A nanobody against a DUF4258 domain-containing protein

The target is a DUF4258 domain-containing protein from Sphingomonadaceae: MIGTHYAVNAPMTNHALCRQQQRSIPQAVIDALLDFGERRPAGDGAESVYFTKRTWRRFASYVGVAVKGFERYRSCYVIEARDGTIVTAAFRH

The starting nanobody, numbered sequentially along its chain: EVQLQESGGGLVQAGGSLRLSCAASGRTDSINYMGWFRQAPGKEREFVAEIKISDGSTYYADSVKGRFTISRDNAKNTVYLQMNSLKPEDTAVYYCAAFVFRGGIAFYWGQGTQVTVSS

Folding the sequences together gives this model.
Amino acid sequence: MIGTHYAVNAPMTNHALCRQQQRSIPQAVIDALLDFGERRPAGDGAESVYFTKRTWRRFASYVGVAVKGFERYRSCYVIEARDGTIVTAAFRH
Amino acid sequence: EVQLQESGGGLVQAGGSLRLSCAASGRTDSINYMGWFRQAPGKEREFVAEIKISDGSTYYADSVKGRFTISRDNAKNTVYLQMNSLKPEDTAVYYCAAFVFRGGIAFYWGQGTQVTVSS
């Protein structure tokens, strides 16, 4: 949940890796989402993980002024399967 | 705490090459990723390339794939960005980044180095 090593080694499907690369999403953003993101059910035990205003502010409080380099990625989200595997990474509109 | 020092920026003609370097010092043993971002005037800072320190795997923005290569010198805590086939749209300030997720969360930026590609 907060500042753990949990997210650094999250497995990804080949589909999610392809989408991450096509969308030019750094792995550090995926790890930040898994540590700080709001979670909503997405079916079959999967969760959508994304930043809200509150969770972005909390992330920003941990990284400080360095967050200014990450504004583009505030709209990123991932879908995490029940087993912890990342099955997509994308930008929301 | 981590300090990052970039070097290697400059002016180059389109089609040319530059190699950027970023030396990390301080508490470098906790770094999970190092990478390069860039920021053109009036635009948001955007991802260029990233290397995972634990296994050396690399990731690139679509706009630079096949032209840019990130690499690391394990002995010196230094990462490089080899930039080939440079285009005017590559003109930006390039920032080295280091990302820590072990034992806490910390993100670091270098001060940036200007790359200018003239046509």

All structures here are computed, and every verdict on binding comes from those models rather than from measurement.

The first trial, Y33F+F101L, alters the binder's CDR1 and CDR3. Tyr33 hydrogen-bonds to target Asp31 and lies against Gln27 and Ala28, while Phe101 touches target Ala28, Asp31 and Ala32. The pair is predicted to be very harmful, and the starting design remains the reference. No reliable pose emerges; the lost hydroxyl, the lost ring or both could be responsible.

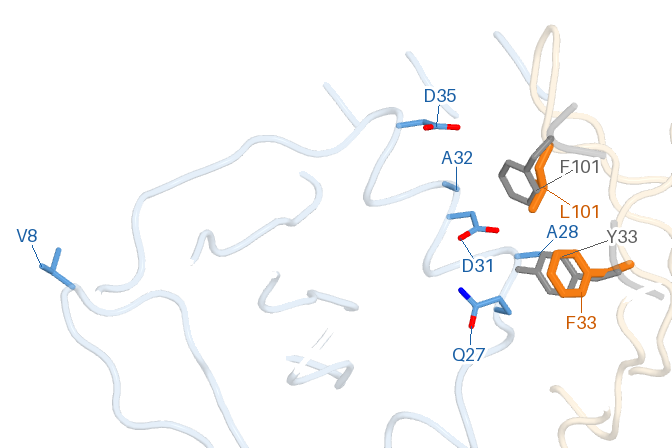
Y33F+F101L near target Gln27, Ala28 and Asp31, with old side chains gray, new ones orange and target residues blue. Only one of the repeated predictions is pictured each time, with dashes for its possible hydrogen bonds; the text follows the consensus of the predictions, so the two can differ.

F99Y+I105F changes two CDR3 residues: Phe99 rests on target Ala28 and Phe70, and Ile105 on target Phe36 and Tyr62. This is predicted to be helpful and becomes the reference. The binder shifts, and Tyr99 takes over from Tyr33 in hydrogen-bonding to target Asp31. Phe105 spreads across target Ala28, Asp31, Ala32, Phe59 and Val63. A donor for the carboxylate and a broad ring on a mostly nonpolar patch may both contribute.

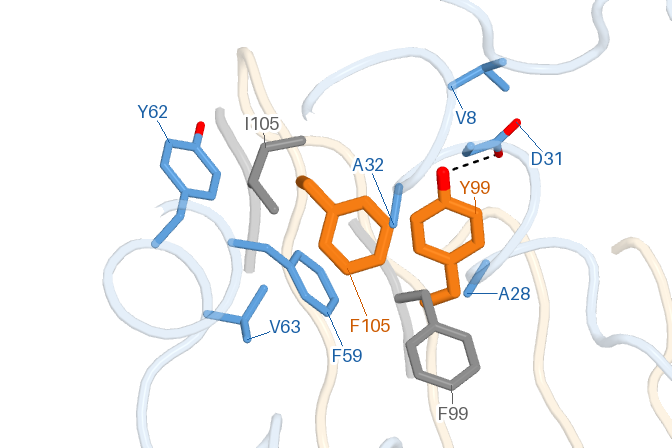
F99Y+I105F beside target Ala28, Asp31, Phe59 and Val63.

F101Y adds a hydroxyl to a ring that now only grazes target Asp31. The change is predicted to be helpful and is kept. In an adjusted pose, Tyr101 meets target Thr13 and His15, polar neighbors that probably suit tyrosine better than phenylalanine.

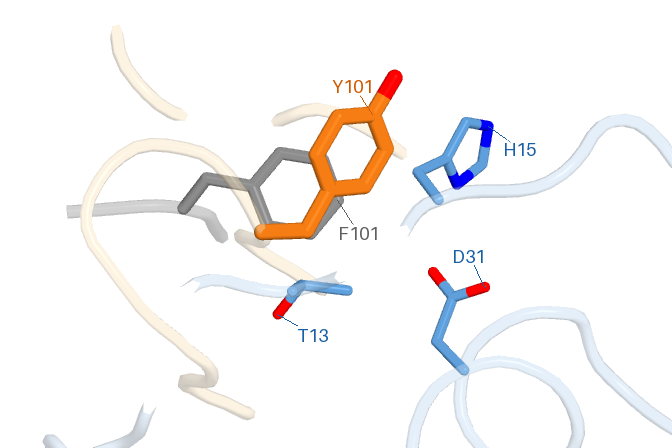
F101Y with target Thr13, His15 and Asp31, the old binder overlaid on the new pose.

K52R+Y99F+G103S replaces Tyr99, with its bond to target Asp31; CDR2's Lys52, which brushes target His15; and Gly103, which has no lasting contact. Together the changes are predicted to be strongly harmful. Phe99 returns to target Ala28 and Phe70, while Arg52 and Ser103 find no steady partner. The missing hydrogen bond is a plausible cause, though not isolated.

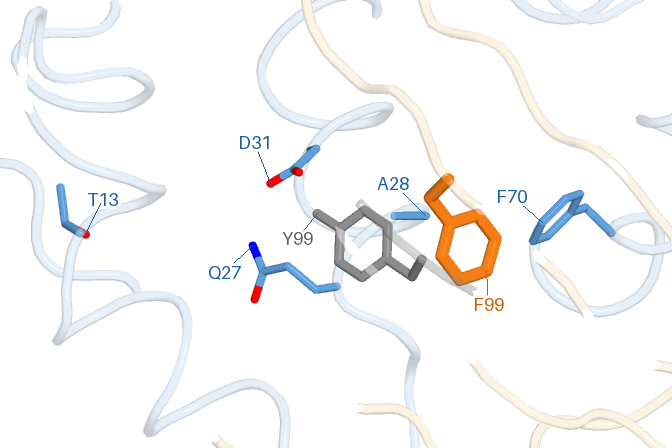
Y99F among target Gln27, Ala28, Asp31 and Phe70.

In Y59H+F105L, CDR2's Tyr59 starts without a steady contact, and Phe105 covers the patch around target Ala32 and Val63. The pair is predicted to be harmless but no better, so the reference stands. His59 hydrogen-bonds to the target backbone at Gln22 and Arg23, and Leu105 reaches target Phe36 and Tyr62. Leucine may be an adequate nonpolar substitute, or the new bonds may offset a loss.

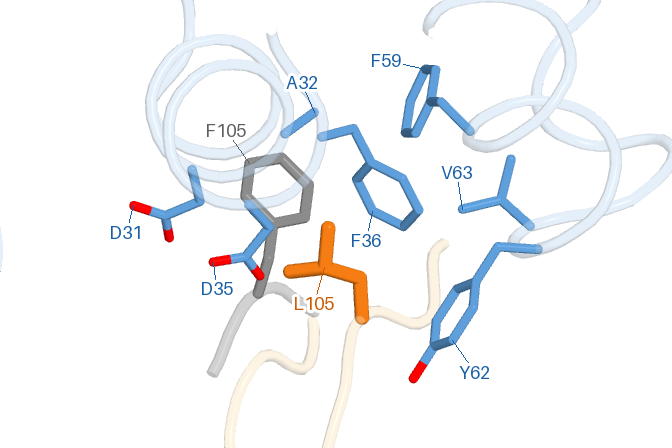
F105L beside target Ala32, Phe36, Tyr62 and Val63.

S57T+Y99F+A106G removes the hydroxyl bonded to target Asp31 and alters Ser57 and Ala106, neither steadily in contact. A very harmful effect is predicted. Phe99 keeps only target Ala28, and the binder's framework loses its hold on target Ser24, Glu71 and Arg72. Binder Tyr33 regains its bond to Asp31, apparently without compensating.

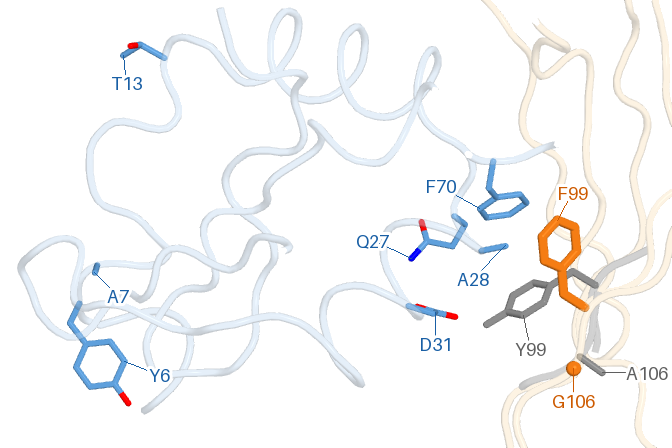
Y99F+A106G with target Ala28, Asp31 and Phe70.

Y99F+F105V trims both CDR3 rings that lie against target Ala28 and Asp31. This is predicted to be severely harmful. Phe99 still touches Asp31 but cannot hydrogen-bond to it, and Val105 meets target Asp31, Ala32 and Asp35 instead of reaching Phe59 and Val63. Both changes leave nonpolar groups beside carboxylates, probably a poor match.

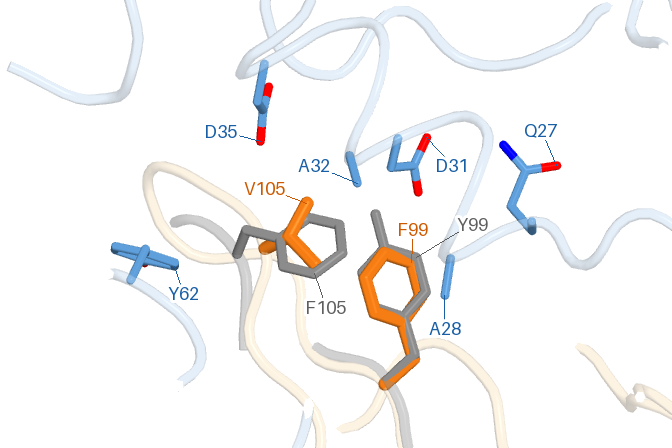
Y99F+F105V near target Asp31, Ala32 and Asp35, the old binder overlaid on the new pose.

N32S+G103S changes two binder loop residues that lack steady target contacts. The prediction is harmless, with no gain, and the reference is retained. Neither serine engages the target, which suggests that G103S was not the main problem in K52R+Y99F+G103S.

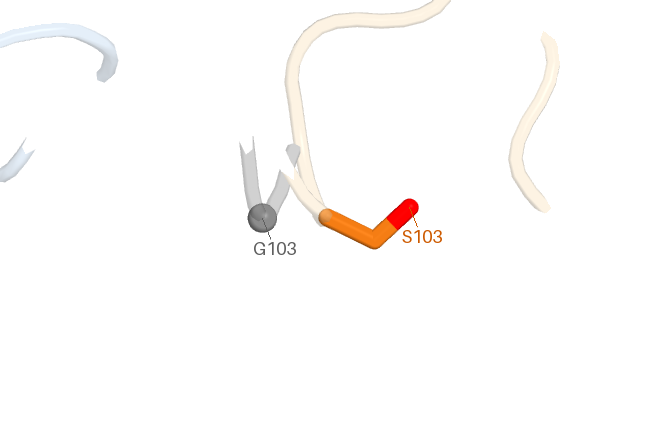
G103S, the old binder overlaid on the new pose, with no target residue close enough to draw.

Y99R puts a positive charge in place of the ring that contacts target Gln27, Ala28 and Asp31. On its own, it is predicted to be very harmful, leaving no dependable pose. Arginine could in principle pair with Asp31, but a long, flexible side chain probably cannot reproduce the tyrosine's fit against Ala28.

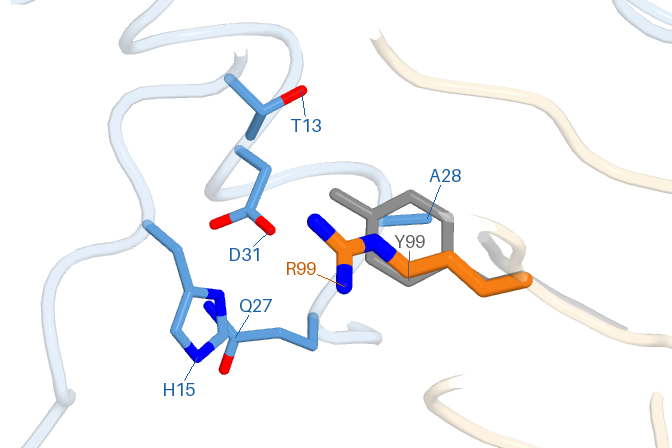
Y99R overlaid on the earlier pose, near target Gln27, Ala28 and Asp31.

K52V+Y101H+Y108H alters Lys52, at the edge of target His15; Tyr101, against target Thr13 and His15; and Tyr108, which has no stable contact. The set is predicted to be highly harmful, and the binder's placement becomes uncertain. Shortening the ring at 101 is a reasonable suspect, but the other changes cannot be excluded.

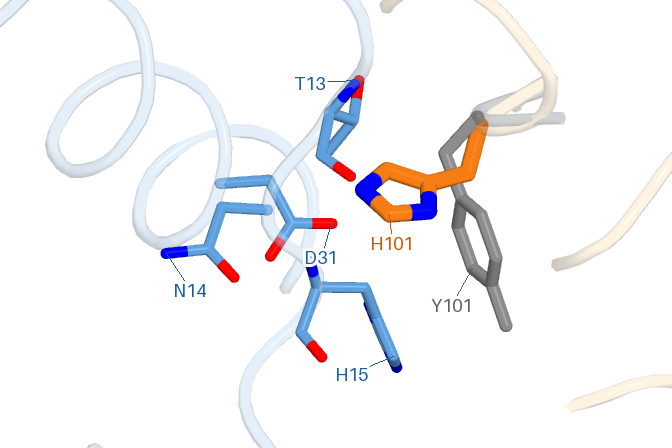
Y101H overlaid on the earlier pose, near target Thr13, His15 and Asp31.

Y33S+F105R replaces the binder ring touching target Gln27 and the one touching target Phe59 and Val63. The outcome is predicted to be very harmful, with no settled pose. A charge is likely to be costly on that nonpolar patch, and serine covers far less surface than tyrosine.

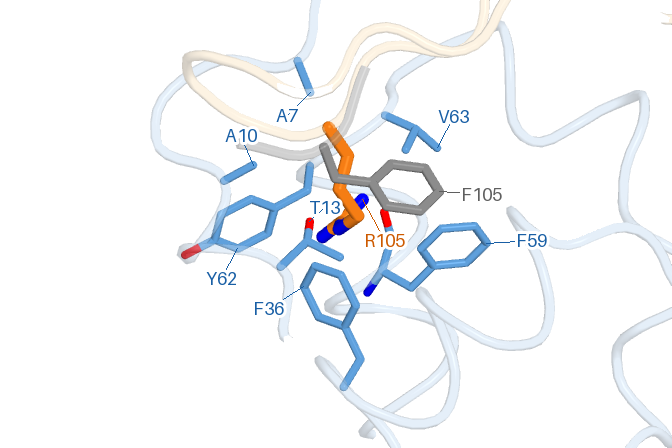
F105R overlaid on the earlier pose, near target Phe59, Tyr62 and Val63.

Y59S+F107Y+Y108P changes Phe107, which sits on target Ala28 and Phe70, along with two binder tyrosines that lack steady contacts. These changes are predicted to be severely harmful and yield no credible complex. A hydroxyl at 107 may be unwelcome among nonpolar groups, or proline may distort the end of CDR3.

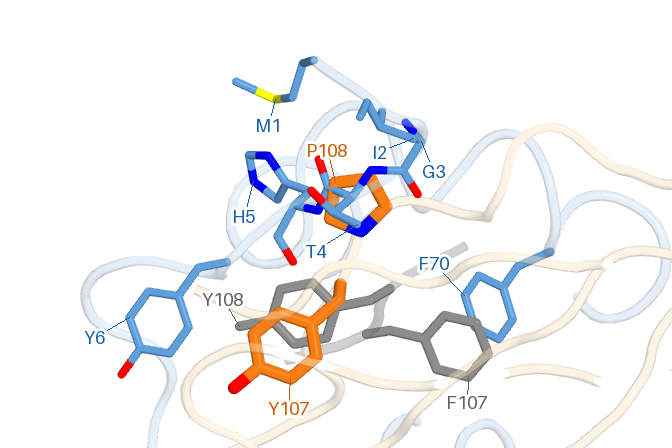
F107Y+Y108P overlaid on the earlier pose, near target His5, Tyr6 and Phe70.

Y33G+E50Q+Y99F affects three binder residues around target Gln27: Tyr33 and Tyr99 lie against it, and CDR2's Glu50 hydrogen-bonds to its backbone. Here the prediction is strongly harmful, and no pose is trustworthy. Removing a ring, a charge and a hydroxyl together may leave this region poorly anchored.

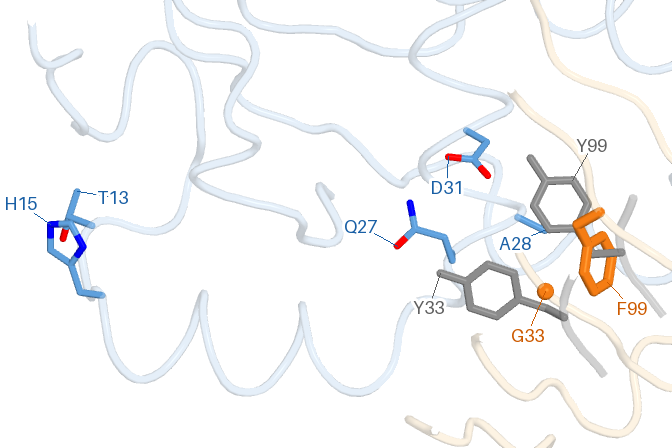
Y33G+Y99F near target Gln27, Ala28 and Asp31.

Y99F+G104N+F105P alters the Asp31 partner Tyr99, the broadly packed Phe105, and Gly104, which skims target Pro11 and Thr13. The combination is predicted to be very harmful. Asn104 and Pro105 move against target Tyr62, Phe99 loses Asp31, and binder Glu44 leaves target Glu71 and Arg72. Replacing glycine and adding proline may also restrict the loop.

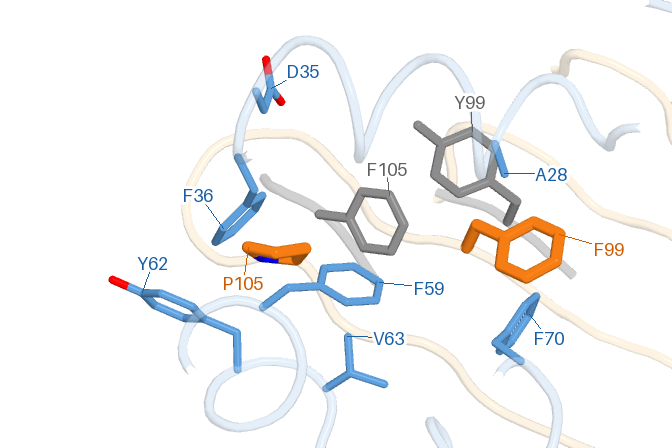
Y99F+F105P with target Ala28, Phe36, Tyr62 and Phe70.

K52R+S57Y+F107V involves Lys52, barely reaching target His15; Ser57, with no steady partner; and Phe107, on target Ala28 and Phe70. The trio is predicted to be helpful and becomes the reference. Arg52 and Tyr57 both lean on target Leu17, Val107 fits against target Ala66 and Phe70, and binder Tyr59 now hydrogen-bonds to the backbone of target Ser24. Wider CDR2 coverage may explain the gain, though no change is isolated. Tyr99 loses its bond to target Asp31, which now pairs with Tyr101, so that particular bond is not indispensable.

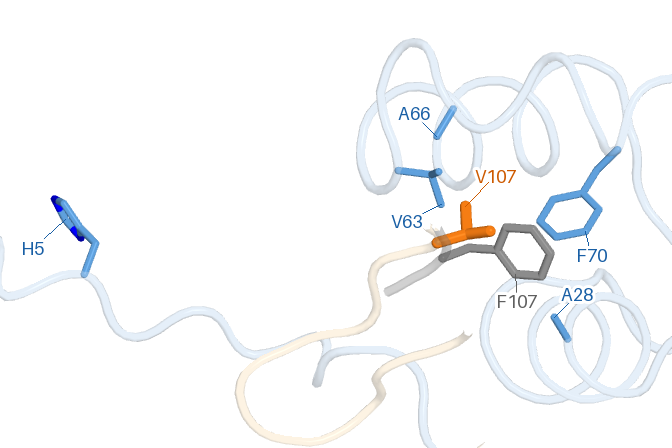
F107V beside target Ala28, Ala66 and Phe70.

Y59E swaps an acid for the binder tyrosine that lies along target Gln22 and Ser24 and bonds to the latter's backbone. It is predicted to be very harmful. Glu59 only grazes target Gln21, and as the pose shifts, Tyr101 loses target Met12, Thr13 and Asn14. This backbone stretch seems to prefer a ring that can donate a hydrogen bond, as histidine also did in an earlier pose.

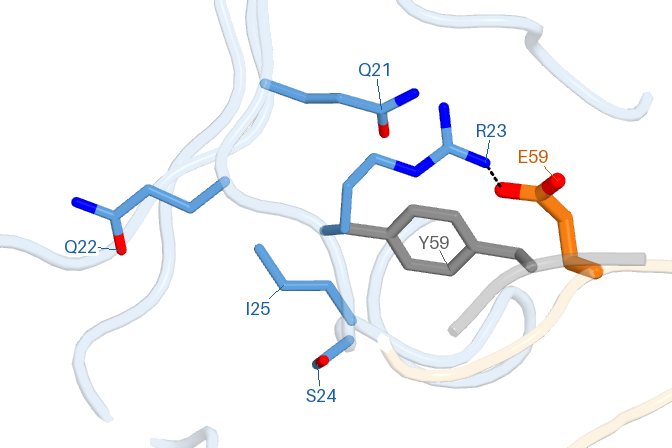
Y59E beside target Gln21, Gln22 and Ser24.

The best design carries K52R+S57Y+F99Y+F101Y+I105F+F107V and is predicted to bind far better than the start: EVQLQESGGGLVQAGGSLRLSCAASGRTDSINYMGWFRQAPGKEREFVAEIRISDGYTYYADSVKGRFTISRDNAKNTVYLQMNSLKPEDTAVYYCAAYVYRGGFAVYWGQGTQVTVSS

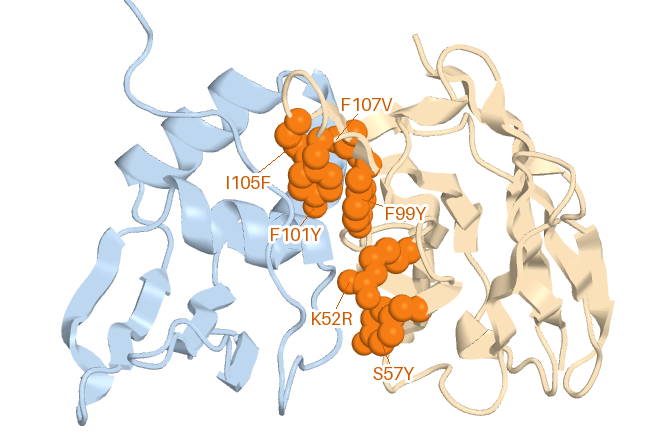
The whole final complex, target pale blue and binder pale orange, with side chains that differ from the start as orange spheres.

The predictions favor a binder with tyrosines at 99 and 101, covering target Ala28 and Met12 to Asn14 and offering a hydroxyl to Asp31. They favor a sizable nonpolar residue at 105, near target Tyr62 and Val63, and accept compact valine at 107, beside Trp109 on target Ala66 and Phe70. In CDR2, the preferred design has Arg52 and Tyr57 on target Leu17, and a hydrogen-bonding ring at 59 by target Ser24. Binder Tyr33 and Glu50 stay at target Gln27, and the framework's Phe37 and Phe47 stay on target Pro26.

The clearest things to avoid, by these predictions, are arginine at 99 and glutamate at 59, each tested alone. Every variant that restores phenylalanine at 99, replaces Tyr33, or puts valine, proline or arginine at 105 also fares badly, although always in company with other changes.